The target is a response regulator receiver domain-containing protein from Algoriphagus.

Target sequence: MLSTPIHRILLLDDDRIQKILTEKRLLKINSGIEFVYFDLPSKALDYLKTEQVDVLLVDLNLPEMSGWEFVDEVEKVSSKSKVILQSGSVEKEELHRANSDVRISDIFEKPLSESDLRSILGL

Starting antibody Fv (heavy chain H:, light chain L:, each numbered sequentially): VH: EVQLVQSGAEVKKPGSSVKVSCKASGYSFKYLAIHWVRQAPGQGLEWIGEILPAFAETKYNQKFKDRATLTVDKSTSTAYMELSSLRSEDTAVYYCARREGANKYAPIGVWGQGTLVTVSS VL: DIQMTQSPSSVSASVGDRVTITCKASQSIEKYLAWYQQKPGKSPKLLIYKVGNRYSGVPSRFSDSGSGTDFTLTISSLQPEDFATYFCQQHYSLPLTFGGGTKVEIK

Computed backbone of the complex, before any changes:
């Protein structure tokens, strides 16, 4: 279990069902976690210009840009967030890309289970 | 909790094969590599290989490439290591261990309890 | 393959002593070094990874330093539960490779 304390998590996913499921499961695990949600990358980037988050949960398929392009943009405004990718289906090429990119901590298939979220929290 | 639970100790004759299982629980099995490492009595640790369960992709230490086979059963979240053409110097405790992230630079953090394989005539 | 050379092979020490263990890589591994503690009959336990990152539940008396090829594990005040064998391990490239170990024994 990696030991960085987690207080604030940002989810970037344009799927409202994923937002509801993730928030519900996360708060069940730890009701003290601040959950921040955006459905648009541009709004998430604006937030990150002035705010710090411990974990970024980034969907690969987003409006405006891909999750990969979002990671590139985040690097310009934030150097400390743990970046975790999520997707409805994790293809071999995406797994290999995440495996080779030091900016990416993890990749998960949606919907994220309670055990996935515990792993993200280092529990 | 995250756990890796291995199969029990085995006694084998030279020339035979052994298959060690490693049952994972408490996390999503598919996207985190399982490593296999062995330790001969009184010796250091030696990496055998890794498997990435989602696509059963393997990488092997060249020393073991021709004798080791790593597989998974995703439906049971179980990894397997088979070592063939056993010799007495293969007597060791065999460990499975999980990488602590999808990134290949992530450390190994969770280890199974170990499986003693004894090779004797 | 990246060879990891660990020294000393053993250390005799008393409770309260400061213990240092060194590890050398045959080529640069940047900061991708891990330290493990192993007690007899038990599996290794991760202490520190990517130089400076303590694993959850590891006491602050364990620290490390280094970059490139030369690395040090320090136990600032040895406790009774710290008598064990310690291994370094590079997690920079495959094959993963381990130091030969350092046994920390009661003086």
């Amino acid at each position: 279990m990696l030991s960085t304390p987690i207080h604030r998590i940002l989810l970037l996913d344009d799927d409202r069902i994923q937002k509801i499921l993730t928030e519900k499961r996360l708060l069940k695990i730890n009701s003290g976690i601040e959950f921040v949600y955006f459905d648009l990358p541009s709004k998430a980037l604006d937030y990150l210009k002035t705010e710090q988050v411990d974990v970024l949960l980034v969907d690969l398929n987003l409006p405006e840009m891909s999750g990969w392009e979002f990671v590139d943009e985040v690097e310009k405004v934030s150097s400390k967030s743990k970046v975790i990718l999520q997707s409805g289906s994790v293809e071999k090429e995406e797994l290999h890309r995440a495996n080779s990119d030091v900016r990416i901590s993890d990749i998960f298939e949606k919907p994220l289970s309670e055990s996935d979220l515990r792993s993200i929290l280092g529990l | 909790e995250v756990q890796l639970v291995q199969s029990g100790a085995e006694v084998k004759k030279p020339g035979s094969s052994v298959k060690v299982s490693c049952k994972a629980s408490g996390y999503s099995f598919k996207y985190l590599a399982i490593h296999w490492v062995r330790q001969a009595p009184g010796q250091g640790l030696e990496w055998i290989g890794e498997i990435l369960p989602a696509f059963a992709e393997t990488k092997y230490n060249q020393k073991f490439k021709d004798r080791a086979t790593l597989t998974v059963d995703k439906s049971t979240s179980t990894a397997y290591m088979e070592l063939s053409s056993l010799r007495s110097e293969d007597t060791a405790v065999y460990y499975c261990a999980r990488r602590e992230g999808a990134n290949k630079y992530a450390p190994i953090g969770v280890w199974g309890q170990g499986t003693l394989v004894t090779v004797s005539s | 393959d990246i060879q990891m050379t660990q020294s000393p092979s053993s250390v005799s020490a008393s409770v309260g002593d400061r213990v240092t263990i060194t590890c050398k890589a045959s080529q640069s591994i940047e900061k991708y070094l891990a330290w493990y503690q192993q007690k007899p009959g038990k599996s290794p336990k991760l202490l520190i990874y990517k130089v400076g990152n303590r694993y959850s539940g590891v006491p602050s008396r364990f620290s490390d330093s280094g970059s490139g090829t030369d690395f040090t594990l320090t136990i600032s005040s040895l406790q009774p539960e710290d008598f064990a064998t310690y291994f370094c391990q590079q997690h920079y490239s495959l094959p993963l490779t381990f130091g030969g170990g350092t046994k920390v024994e009661i003086k």

All structures here, and every verdict on whether a mutation helps, harms or preserves binding, are computed rather than measured.

## Alanine to valine in CDR-H3

H:A102→V makes the antibody far more likely to bind, by the model. The alanine pairs its backbone with target S105 and rests against D106. Valine keeps that pairing and packs against target A98 and the whole I104–I107 stretch. Its branched side chain probably fills space that alanine leaves empty, outweighing hydrogen bonds lost at H:R99 and H:N103. This mutant becomes the template.

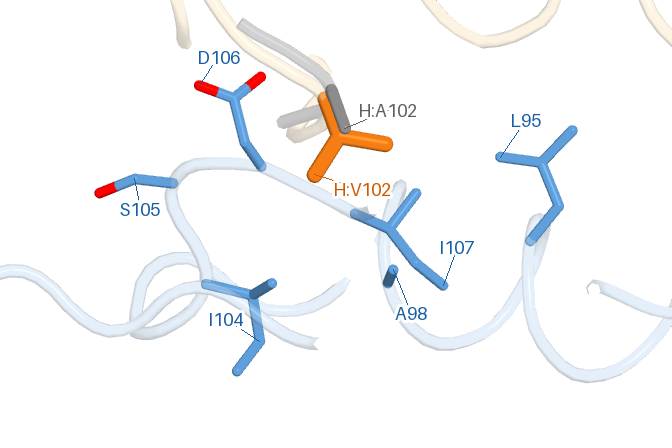
H:A102→V beside target A98 and I104–I107, with the old side chain gray, the new one orange and the target blue. Dashes in these pictures mark polar contacts in a single prediction; the text follows the consensus of the predictions, so the two can differ.

## Proline and isoleucine

With H:F55→P + H:N103→I, predicted binding is far less likely. In the template, H:F55 lies against target E91, K92 and L95, while H:N103 hydrogen-bonds to the target I104 backbone. Losing either the ring or the amide could matter, but the mutant cannot be placed reliably.

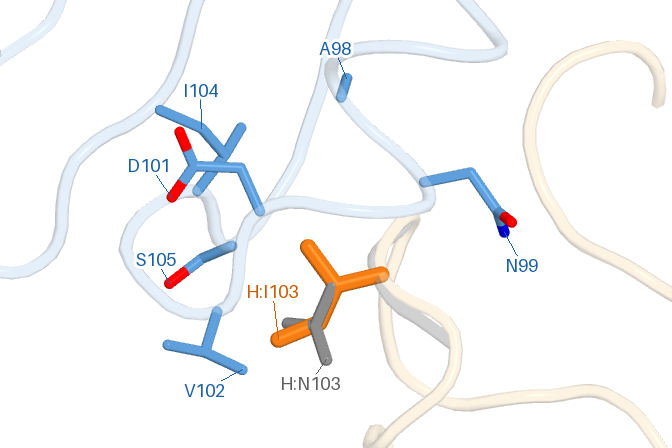
H:N103→I, laid onto the template's pose, near target V102 and I104.

## Changes across both chains

The model rates H:S28→G + H:F55→N + H:E57→T + L:S56→R much less likely to bind. The H:F55 ring goes again, along with side chains that hydrogen-bond to target D116 (H:S28) and H96 (H:E57). No dependable structure emerges to show which loss counts.

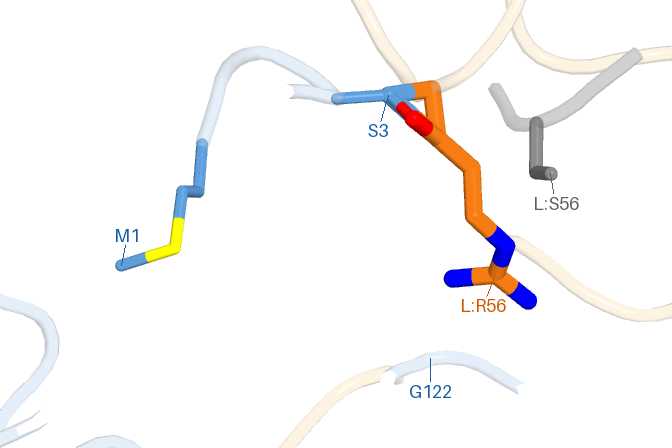
L:S56→R near target M1, S3 and G122.

## A larger ring in CDR-H2

H:F55→W is predicted to be about as likely to bind as the template, which stays. Tryptophan covers the same target residues, E91, K92 and L95, so the patch seems to accept a larger ring without rewarding it.

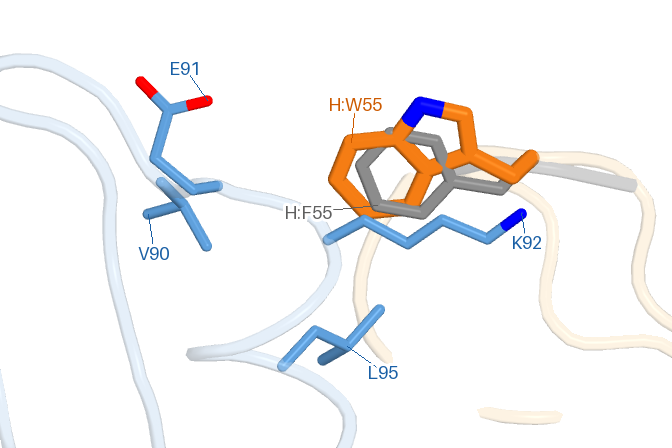
H:F55→W against target E91, K92 and L95.

## Glutamate to serine in CDR-H3

H:E100→S leaves the computed chance of binding essentially unchanged and is not kept. Serine gives up the glutamate's packing against target L2, suggesting that this contact contributes little.

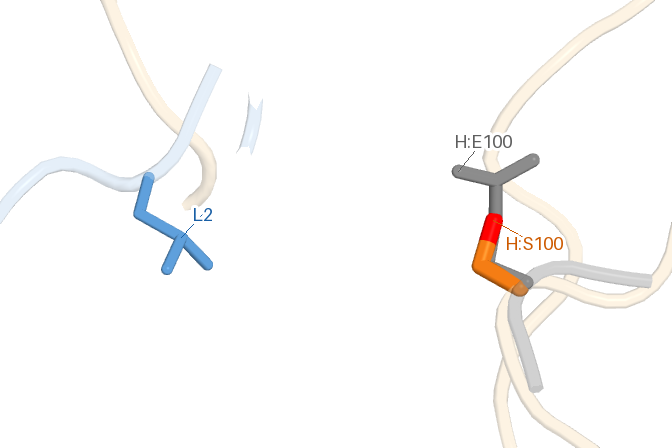
H:E100→S beside target L2.

## Aliphatic changes along CDR-H3

H:G101→I + H:V102→A + H:K104→L + H:P107→I is far less likely to bind, by the model, and has no trustworthy pose. Reverting the valine presumably surrenders its packing on the target strand, and replacing the neighboring glycine may strain the loop. These effects cannot be separated.

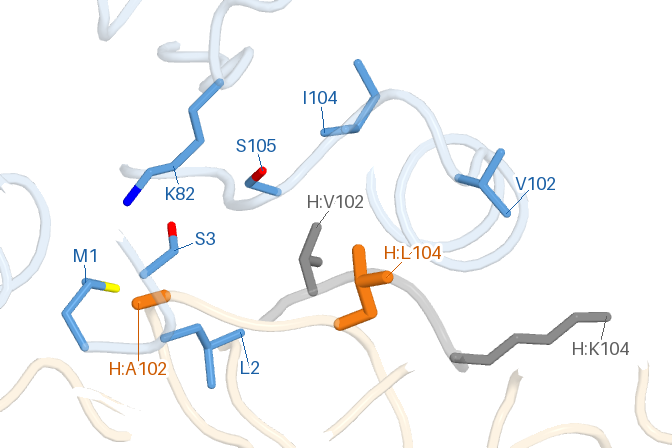
H:V102→A + H:K104→L, laid onto the template's pose, near target V102, I104 and S105.

## Charge reversal in CDR-H1

H:K30→D alone makes modelled binding much less likely. The lysine forms a salt bridge with target E109, and aspartate would set like charges face to face. Repulsion in place of attraction is the natural inference, although the mutant's placement is uncertain.

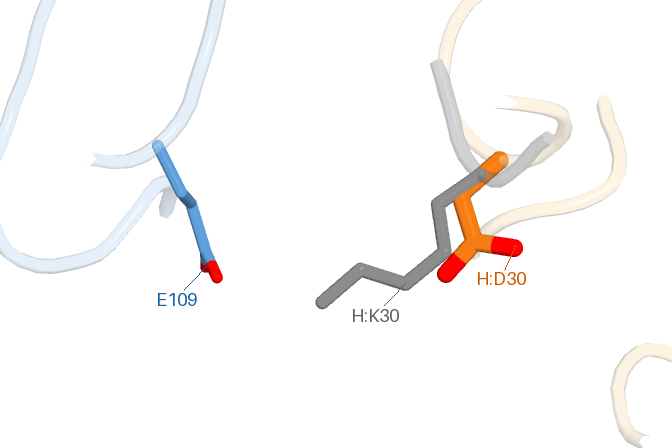
H:K30→D beside target E109.

## Changes in CDR-H1, H3 and L1

For H:Y27→H + H:E100→V + H:K104→N + L:Y32→M, the model finds binding less likely. The histidine gains a hydrogen bond to target S119, and the asparagine adds one to the N99 backbone. Losses elsewhere may outweigh these: H:S28 no longer bonds to target D116, H:Y31 leaves I107, and L:Y55 leaves M1.

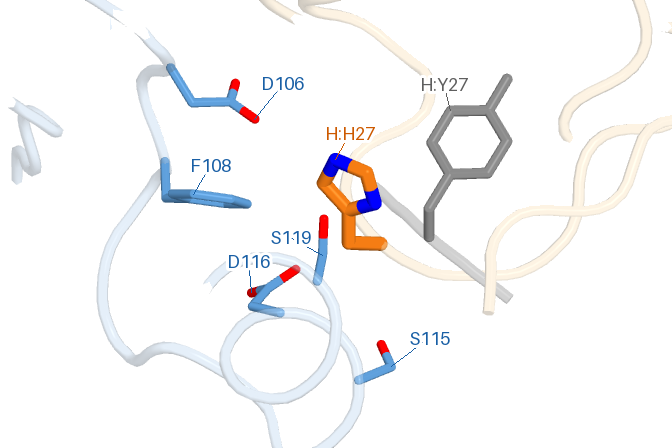
H:Y27→H near target S115, D116 and S119.

## Removing hydroxyls

H:Y31→F + L:S56→V is more likely to bind, by the model, and becomes the template. Phenylalanine retains tyrosine's contacts with target V90, L95 and I107 and also packs against E109. A plain ring may suit this largely nonpolar patch. The valine only grazes target M1 and S3, but neither mutation is tested alone. Meanwhile, H:S28 trades its bond to target D116 for packing against F108.

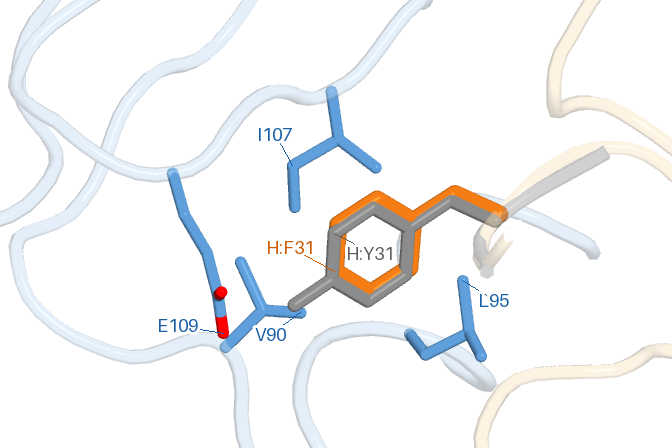
H:Y31→F among target V90, L95, I107 and E109.

## Leucine to tyrosine in CDR-H1

H:L32→Y lowers the predicted likelihood of binding. Leucine hardly reaches target D106, whereas tyrosine hydrogen-bonds to it. However, H:V102 loses contact with target I104, and H:N103 with target V102, so the larger residue may unsettle CDR-H3.

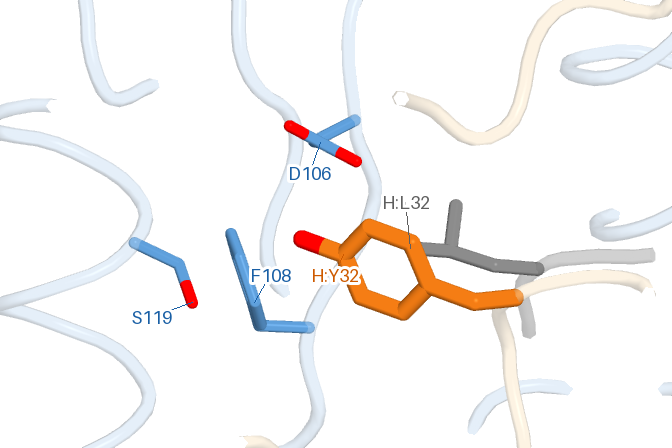
H:L32→Y near target D106, F108 and S119.

## Asparagine to phenylalanine in CDR-H3

Binding is less likely with H:N103→F, according to the model. The ring lies against target S100, D101 and V102 but cannot replace asparagine's hydrogen bond to the I104 backbone. Exposed backbone here seems to prefer a polar partner.

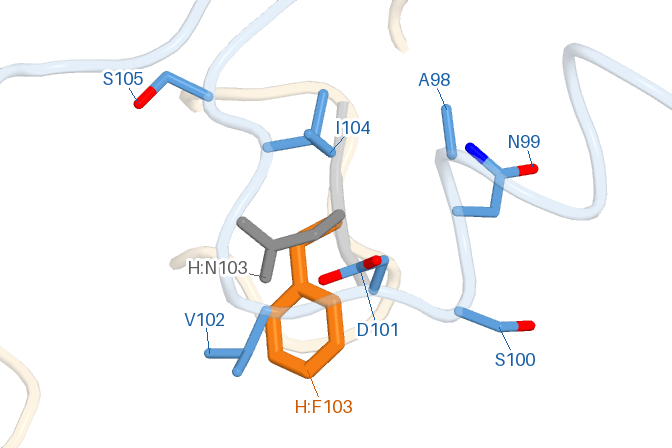
H:N103→F beside target S100, D101, V102 and I104.

## Methionine in CDR-H2

The model judges H:F55→M less likely to bind. Methionine still touches target K92 and L95 but loses E91, and the H:G26 bond to target S115 also disappears. Since tryptophan is tolerated, a broad aromatic face probably covers this patch better than a flexible chain.

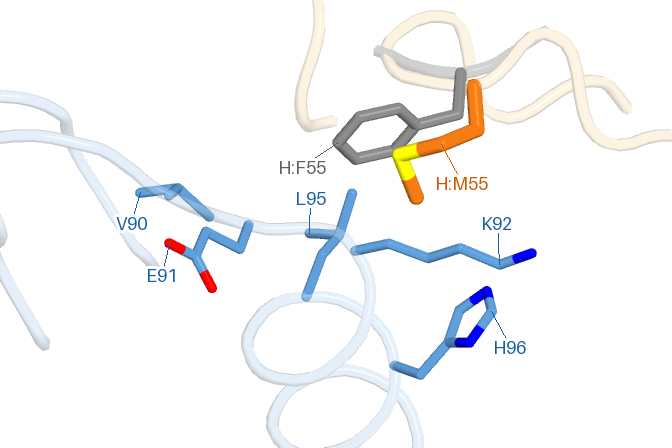
H:F55→M near target E91, K92 and L95.

## Removing charges

H:E57→Q + H:E100→M + H:K104→S + H:P107→M is computed to be far less likely to bind. In the template, H:E57 hydrogen-bonds to target H96, H:E100 touches M1, and H:K104 pairs its backbone with N99. With no reliable pose for the mutant, the contacts leave the drop unexplained.

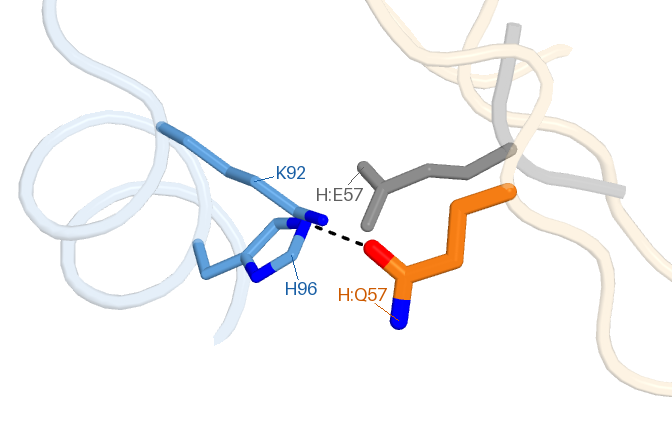
H:E57→Q beside target K92 and H96.

## Changes in each heavy-chain loop

H:S28→T + H:L52→I + H:K104→E + H:Y105→H makes binding more likely in the model, and this mutant becomes the template. Threonine regains the hydrogen bond to target D116, while glutamate keeps the backbone pairing with N99 and adds packing there. H:N103 switches its bonding from the backbone of target I104 to those of N99 and D101. H:I52 and H:H105 make lighter contact than their predecessors, and no single mutation can take the credit.

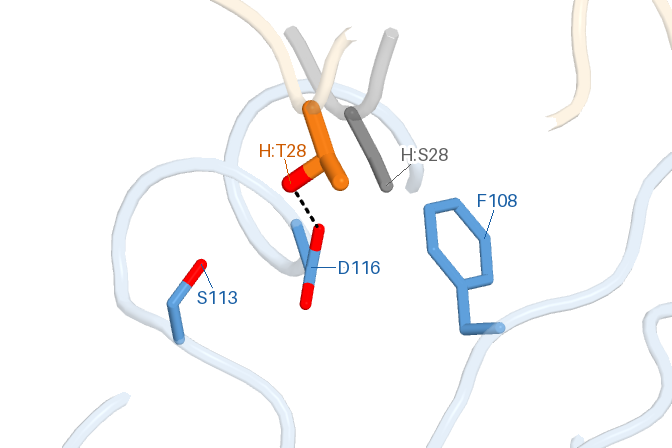
H:S28→T near target F108, S113 and D116.

## Changes in CDR-H1 and H3

By the model, H:Y27→H + H:T28→E + H:F31→Y + H:V102→L is much less likely to bind. H:E28 loses the bond to target D116, plausibly through charge repulsion, and H:Y31 no longer packs against E109. H:L102 loses both target I104 and the backbone pairing with S105, suggesting that leucine fits the strand less well than valine. Any of these could contribute.

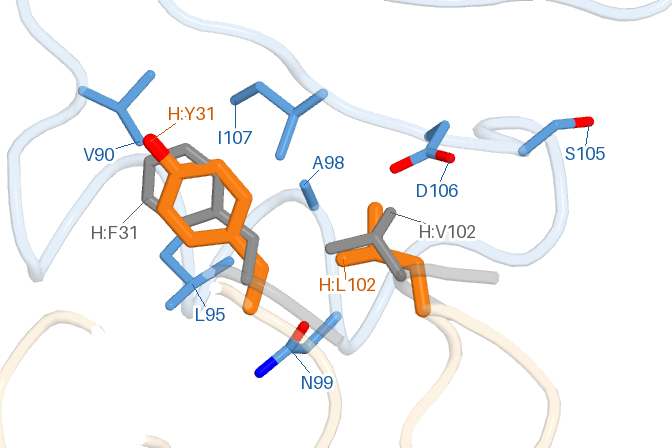
H:V102→L + H:F31→Y near target V90, L95, A98 and S105–I107.

## Replacing lysines and an alanine

H:K30→S + H:E104→P + H:A106→S + L:K31→N leaves predicted binding far less likely. The salt bridge to target E109 disappears. Proline, which has no backbone NH, still touches target N99 but no longer pairs with it. These are the likeliest causes, since the other mutated positions make no lasting target contact before or after.

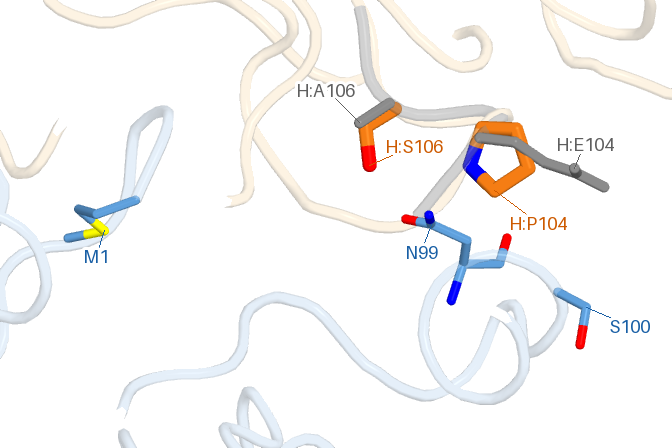
H:E104→P + H:A106→S near target M1, N99 and S100.

## What this target wants

The best design carries H:S28→T + H:Y31→F + H:L52→I + H:A102→V + H:K104→E + H:Y105→H + L:S56→V. By the model, it is far more likely to bind than the start, and its interface is confidently predicted.

Final sequence: VH: EVQLVQSGAEVKKPGSSVKVSCKASGYTFKFLAIHWVRQAPGQGLEWIGEIIPAFAETKYNQKFKDRATLTVDKSTSTAYMELSSLRSEDTAVYYCARREGVNEHAPIGVWGQGTLVTVSS VL: DIQMTQSPSSVSASVGDRVTITCKASQSIEKYLAWYQQKPGKSPKLLIYKVGNRYVGVPSRFSDSGSGTDFTLTISSLQPEDFATYFCQQHYSLPLTFGGGTKVEIK

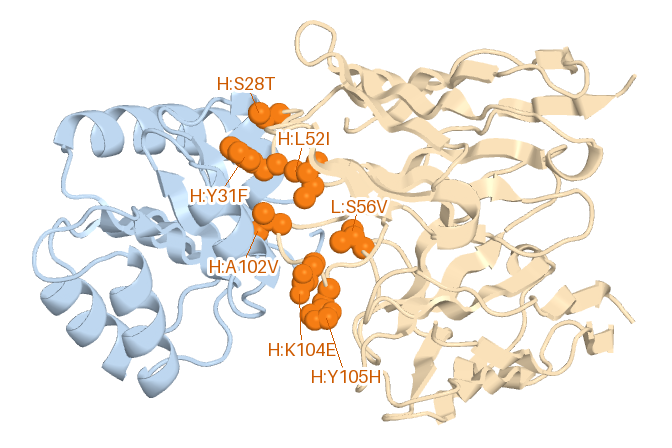
The final complex, with the target pale blue, the binder pale orange and side chains that differ from the start as orange spheres.

The clearest preferences come from single mutations. The predictions favor valine at H:102, packed against the target strand and backbone-paired with S105, and a positive charge at H:30 opposite target E109. They also favor an aromatic ring at H:55 over target E91, K92 and L95, and a polar amide at H:103 that can bond to target backbone.

Combined mutants suggest, less firmly, phenylalanine at H:31 on the target's V90, L95 and I107 patch, a small hydroxyl-bearing residue at H:28 facing D116, and a residue at H:104 whose backbone can pair with N99. The best design also retains H:E57 against target K92 and H96, while its light chain rests on the target's N-terminus.

The predictions argue against an acid at H:30, nonaromatic residues at H:55, and bulky rings at H:32 or H:103, even where these add contacts. An acid at H:28, leucine at H:102 and proline at H:104 are probably also best avoided.